The starting design is a 63-residue minibinder that lays its first and third helices against ribonuclease P protein component 2 from a Candidatus Bathyarchaeota archaeon.

Target sequence: MVKLFRQRYLMFKVVCGKTLSKTEVWKAIVESFRMLLGVLGLSQANLTLIEYDEKKQVGVLRCSHKFLDAVRASLTFINQINNEKANVYSLRVSGTLKTLHEFKAKIAEKL

Starting binder sequence: DFEKYYEAIKSLIKFLSKLIKKVKNKGKRKRLEKIYKELKKKKYNFDKKTIIKIIRIAISILA

On the binder's first helix, Ala8, Leu12 and Phe15 cover a nonpolar stretch of the target that includes Leu36, Leu37, Phe67, Ala73 and Phe77, with Lys4 and Lys18 making polar contacts on either side. From the third helix, Ile52, Ile55 and Ile59 meet the target's Leu36, Leu37 and Leu40, while Arg56 hydrogen-bonds to its backbone. All structures and outcomes here are model predictions, so experiments might show something different. Each variant is built on and compared with the working design, the best so far.

What happens with arginine in place of Lys4 and phenylalanine in place of Leu12?

Prediction: The variant ranks far worse, and the model cannot place it reliably. Lys4 had hydrogen-bonded to the target's Asn87 and the backbone of Thr76 and Ile78, while Leu12 lay against Leu36, Ala73 and Phe77. Either larger side chain might crowd its site, but their effects cannot be separated.

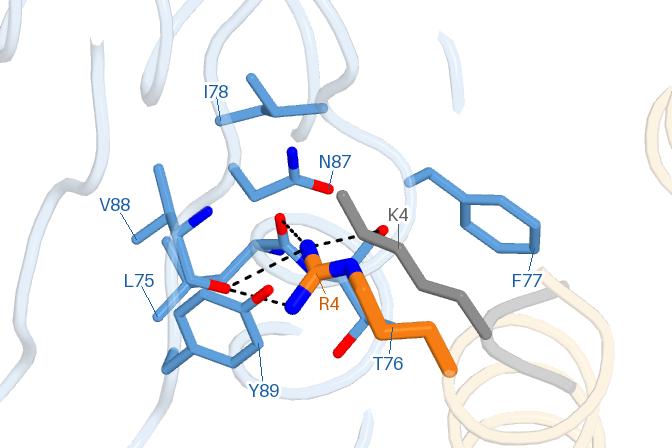
Arginine in place of Lys4 near the target's Thr76, Ile78 and Asn87, with the old side chain gray, the new one orange and target residues blue. Throughout, dashed lines are the polar contacts of just the one model drawn; only those that persist from model to model count as bonds in the text.

What does serine in place of Phe15 do?

Prediction: This is a large predicted loss, with no dependable binding position. The ring had covered the target's Leu37, Phe67 and Ala70. A small, polar serine probably leaves that hydrophobic patch unfilled.

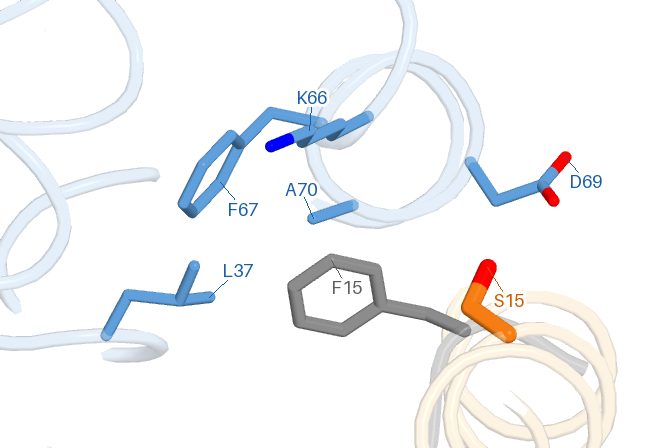
Serine in place of Phe15, overlaid on the earlier pose, near the target's Leu37, Phe67 and Ala70.

How does the binder fare with phenylalanine in place of Ala8 and asparagine in place of Ile59?

Prediction: It is far less likely to bind, by the model, and its placement is uncertain. Ala8 sat close to the target's Ala73, Thr76 and Phe77, where a ring may not fit. Ile59 touched Leu37 and Leu40, poor partners for a polar amide. Either mutation could be responsible.

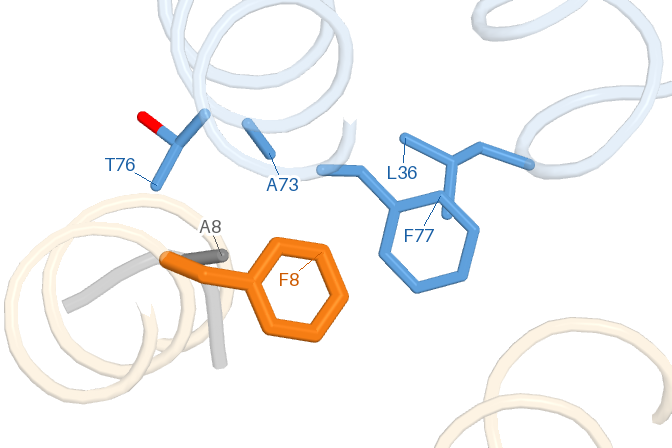
Phenylalanine in place of Ala8, beside the target's Ala73, Thr76 and Phe77.

What if serine in place of Phe15 comes with glutamate in place of Lys18?

Prediction: The pair is far inferior by the score and gives no trustworthy complex. Lys18 formed a salt bridge with the target's Asp69, which glutamate would be expected to repel. Serine alone already caused a large loss, however, so the cost of reversing the charge is unknown.

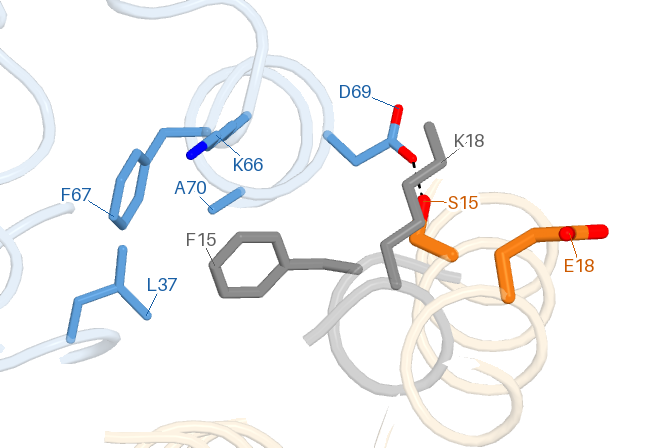
Serine in place of Phe15 and glutamate in place of Lys18, near the target's Leu37, Phe67 and Asp69.

What comes of proline in place of Ile59?

Prediction: The variant is expected to be a much stronger binder and becomes the working design. Proline keeps isoleucine's contacts with the target's Leu37 and Leu40, reaches Gly41, and adds a backbone hydrogen bond to Gln44. Elsewhere, the binder's Leu19 now meets Lys66 and its Leu62 meets Phe67, while Leu12 leaves Phe77 and Lys22 leaves Lys66.

Proline usually disrupts helices because its backbone nitrogen cannot donate a hydrogen bond. This close to the end of the chain, that cost may be small, and its compact ring may let the helix tip settle more closely against the target.

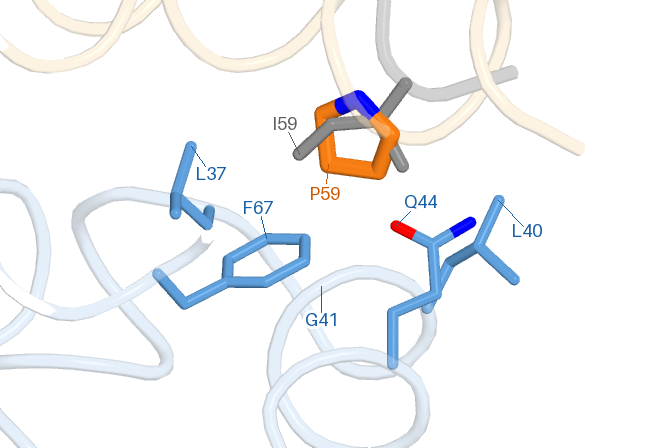
Proline in place of Ile59, among the target's Leu37, Leu40, Gly41 and Gln44.

How does phenylalanine in place of Leu19 compare?

Prediction: It ranks far worse, and the model finds no convincing arrangement for the complex. Leu19 had rested against the target's Lys66. A broad, rigid ring may not fit there or may disturb the binder's own packing.

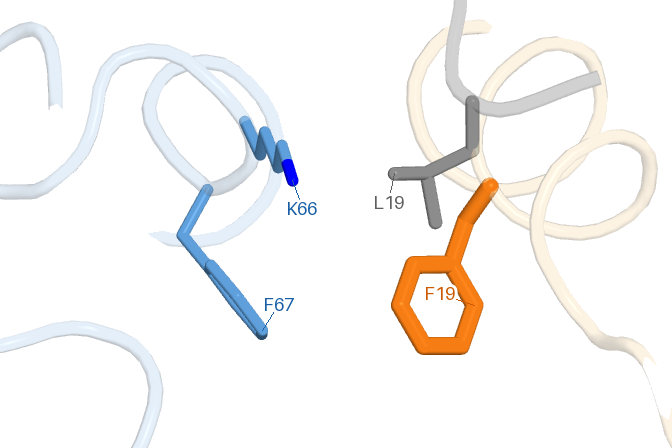
Phenylalanine in place of Leu19, near the target's Lys66 and Phe67.

What follows from tyrosine in place of Ala8 and serine in place of Lys22?

Prediction: A large predicted loss follows. Tyrosine keeps the target's Ala73 and Phe77 but trades Thr76 for Leu36. Lys22 had been hydrogen-bonding to His65, whereas serine only grazes Lys66. The binder's Lys4 also loses a hydrogen bond to Asn79, and Leu19 parts from Lys66. Both variants with a ring at position 8 fare badly, which suggests limited room, though each carries a second mutation.

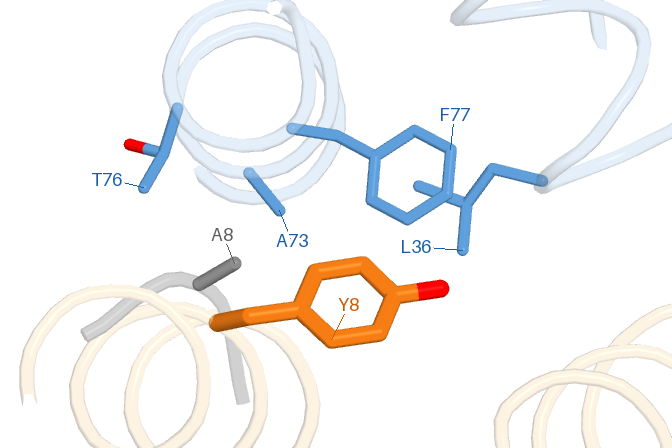
Tyrosine in place of Ala8, beside the target's Leu36, Ala73, Thr76 and Phe77.

What is the effect of leucine in place of Ser11 and arginine in place of Ser60?

Prediction: This variant is superior by the score and takes over as the working design. Serine at position 11 touched only the target's Ala73, while leucine also lies along Arg72, whose stem offers nonpolar surface. Arg60, like the serine before it, merely brushes Leu40. The binder's Lys14 ends up near Arg72, a like charge. The contacts point to leucine as the likelier source of the gain, but neither mutation is tested alone.

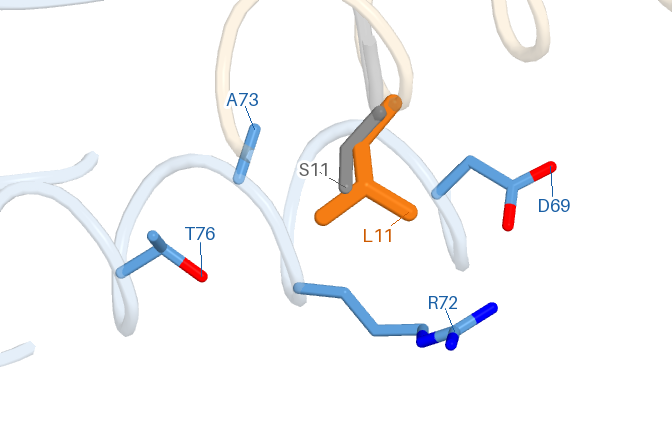
Leucine in place of Ser11, next to the target's Arg72 and Ala73.

And valine in place of Pro59?

Prediction: The model expects a much weaker binder. Valine touches the target's Leu37 and Leu40, as isoleucine did, but loses Gly41 and the backbone hydrogen bond to Gln44. The binder's Lys4, Phe15 and Lys22 lose contacts with Asn79, Asp69 and His65, respectively, although Lys22 gains Lys66 and Ala63 gains Leu40. Since both branched residues trail proline, its shape and backbone geometry seem to matter more than hydrophobicity alone.

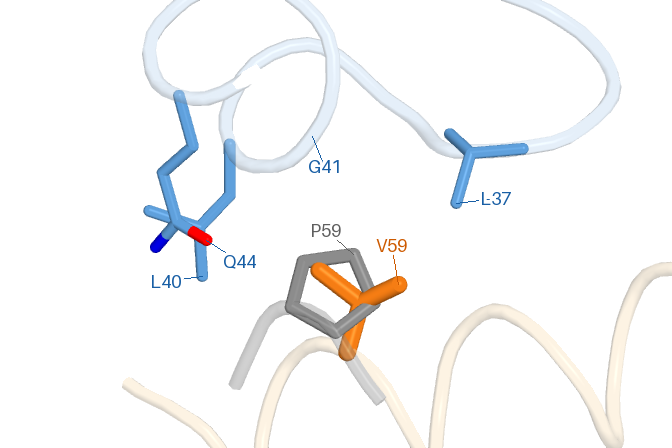
Valine in place of Pro59, near the target's Leu37, Leu40, Gly41 and Gln44.

Where does glycine in place of Ala8 leave the design?

Prediction: It ranks about the same, so alanine stays. Alanine's methyl group rested on the target's Thr76 and Phe77, and glycine only skims these and Ala73. The methyl apparently adds little, which fits a position where staying small is what counts.

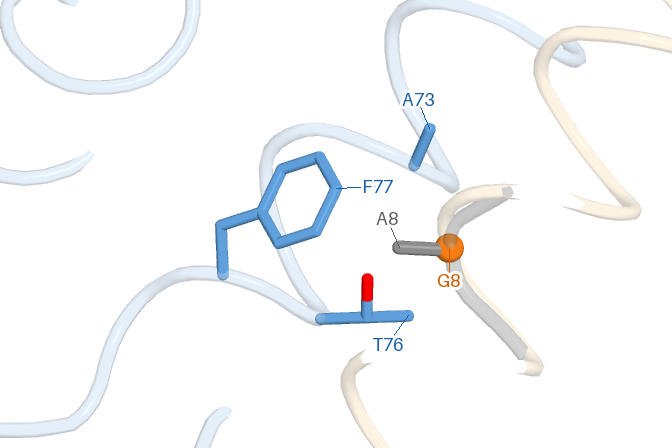
Glycine in place of Ala8, facing the target's Ala73, Thr76 and Phe77.

What about aspartate in place of Tyr5 and arginine in place of Lys14?

Prediction: There is no clear predicted gain or loss, and neither mutation is kept. Aspartate still touches the target's Phe77, as tyrosine did. Arginine keeps lysine's contact with Asp69 and adds a salt bridge to it, but remains near the positive Arg72, which may limit the benefit.

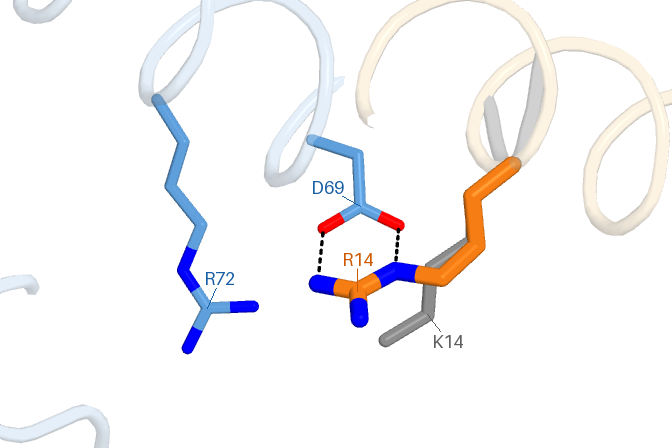
Arginine in place of Lys14, near the target's Asp69 and Arg72.

What does serine in place of Asp1 change?

Prediction: The variant is about as likely to bind, by the model, and is set aside. Neither residue at this end of the binder makes steady contact with the target, so removing the charge probably matters little.

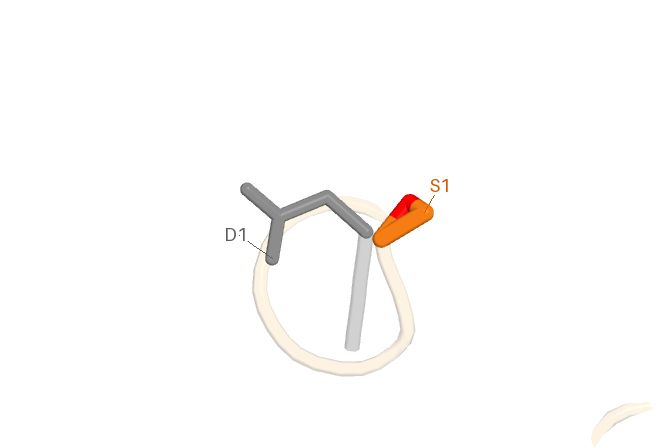
Serine in place of Asp1, with no target residue close enough to draw.

How does isoleucine in place of Thr50 fare?

Prediction: It is roughly level by the score, and threonine remains. Although this position lies on the third helix, neither side chain engages the target consistently, so the added hydrophobic surface seems to go unused.

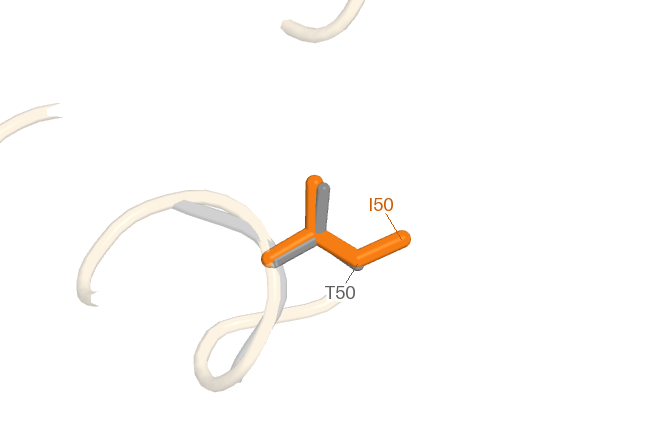
Isoleucine in place of Thr50, with no target residue near enough to show.

What results from methionine in place of Ile55 and tryptophan in place of Leu62?

Prediction: The variant ranks far worse. Methionine retains the target's Leu36 and Leu37, while tryptophan retains Phe67 and also touches and hydrogen-bonds to Gln44. New contacts join the binder's Leu11 to Asp69, and its Lys48 and Ile51 to Phe77. Meanwhile Lys4 loses Asn79, Phe15 loses Asp69, and Lys22 loses its hydrogen bond to His65. The bulky tryptophan may shift the binder, but the contacts do not clearly explain the loss or single out either mutation.

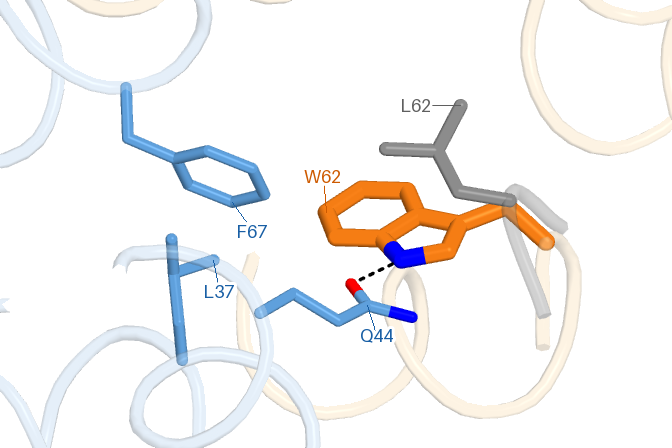
Tryptophan in place of Leu62, beside the target's Leu37, Gln44 and Phe67.

What happens with phenylalanine in place of Leu11 and glutamate in place of Leu62?

Prediction: This is expected to be a far weaker binder. Phenylalanine meets the target's Arg72 and Ala73 just as leucine did, but glutamate abandons Phe67 and only brushes Leu40. The binder's Ile51 gains Phe77, while Lys48 loses Met35 and the hydrogen bonds from Lys4 to Asn79 and Lys22 to His65 disappear. Replacing a nonpolar partner of Phe67 with a charge is a plausible cause, though the new ring could share the blame.

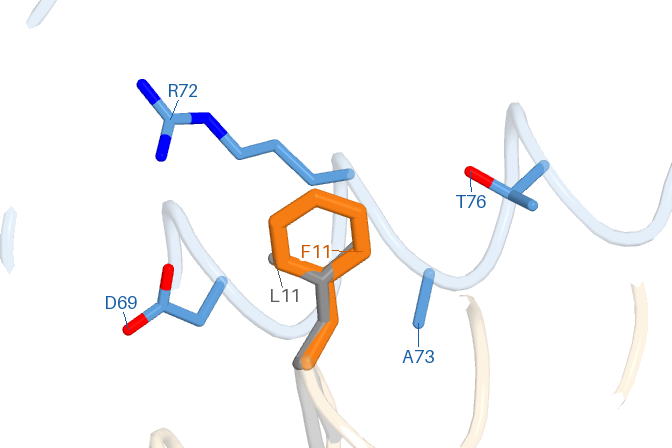
Phenylalanine in place of Leu11, next to the target's Arg72 and Ala73.

What does arginine in place of Lys14 do by itself?

Prediction: The ranking hardly moves, so lysine stays. Arginine again adds a salt bridge to the target's Asp69 while sitting near Arg72, and attraction and repulsion may roughly cancel. The binder's Lys4 loses its hydrogen bond to Asn79, which suggests that this bond alone does not account for the large losses above.

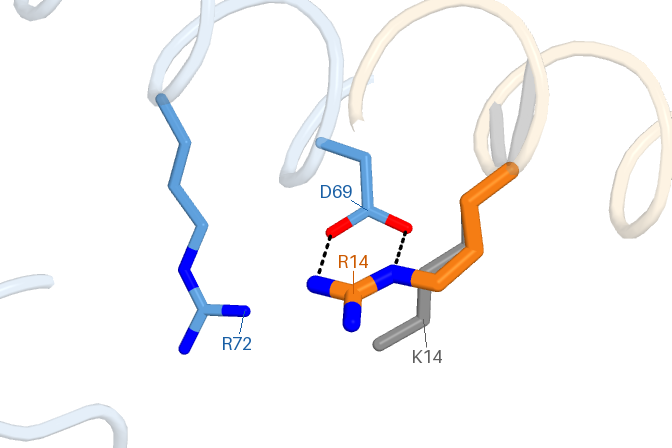
Arginine in place of Lys14, with the target's Asp69 and Arg72.

How does the design respond to glutamine in place of Lys22 and serine in place of Lys48?

Prediction: It is expected to bind about as well, and the working design stands. Glutamine gives up the hydrogen bond to the target's His65 and only grazes His65 and Lys66. Serine lets go of Met35 and scarcely reaches Phe77. The binder's Glu7 gains Thr76 and Leu12 gains Ala70, while Tyr5 leaves Phe77. The two lysines appear dispensable, unless the new contacts make up for them.

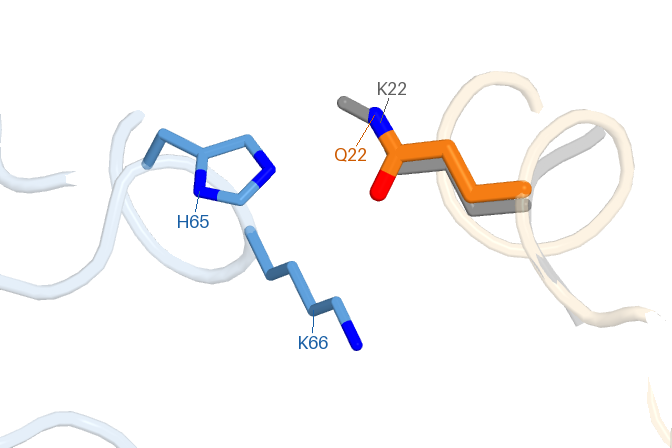
Glutamine in place of Lys22, near the target's His65 and Lys66.

The best design overall carries leucine in place of Ser11, proline in place of Ile59 and arginine in place of Ser60. It ranks far better than the start, and its interface is predicted with confidence.

Final binder sequence: DFEKYYEAIKLLIKFLSKLIKKVKNKGKRKRLEKIYKELKKKKYNFDKKTIIKIIRIAPRILA

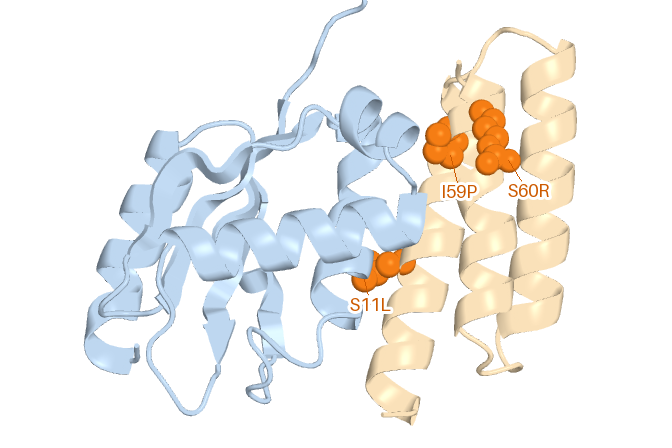
The final complex, with the target pale blue, the binder pale orange and the side chains that differ from the start as orange spheres.

Against this target, the predictions favor a hydrophobic center with closely fitted side chains. The clearest preferences are for phenylalanine at binder position 15, over the target's Leu37, Phe67 and Ala70, and proline at 59, beside Leu40, Gly41 and Gln44. Leucine is preferred to phenylalanine at 19, and alanine or glycine suits 8. With less certainty, leucine is favored at 11, along the target's Arg72, and at 62, against Phe67.

The binder's Leu12, Ile52 and Ile55 complete the nonpolar face, and Lys4, Lys18 and Arg56 supply hydrogen bonds and a salt bridge around it, though none of these is tested alone. Positions 1, 5, 14, 22, 48 and 50 tolerate the replacements seen in the variants that rank level. The predictions argue against a small polar residue at 15, a branched one at 59 and, more tentatively, a negative charge at 62. They also discourage adding aromatic bulk to the interface, since every variant that introduces an aromatic ring there ranks far worse, though usually alongside another mutation.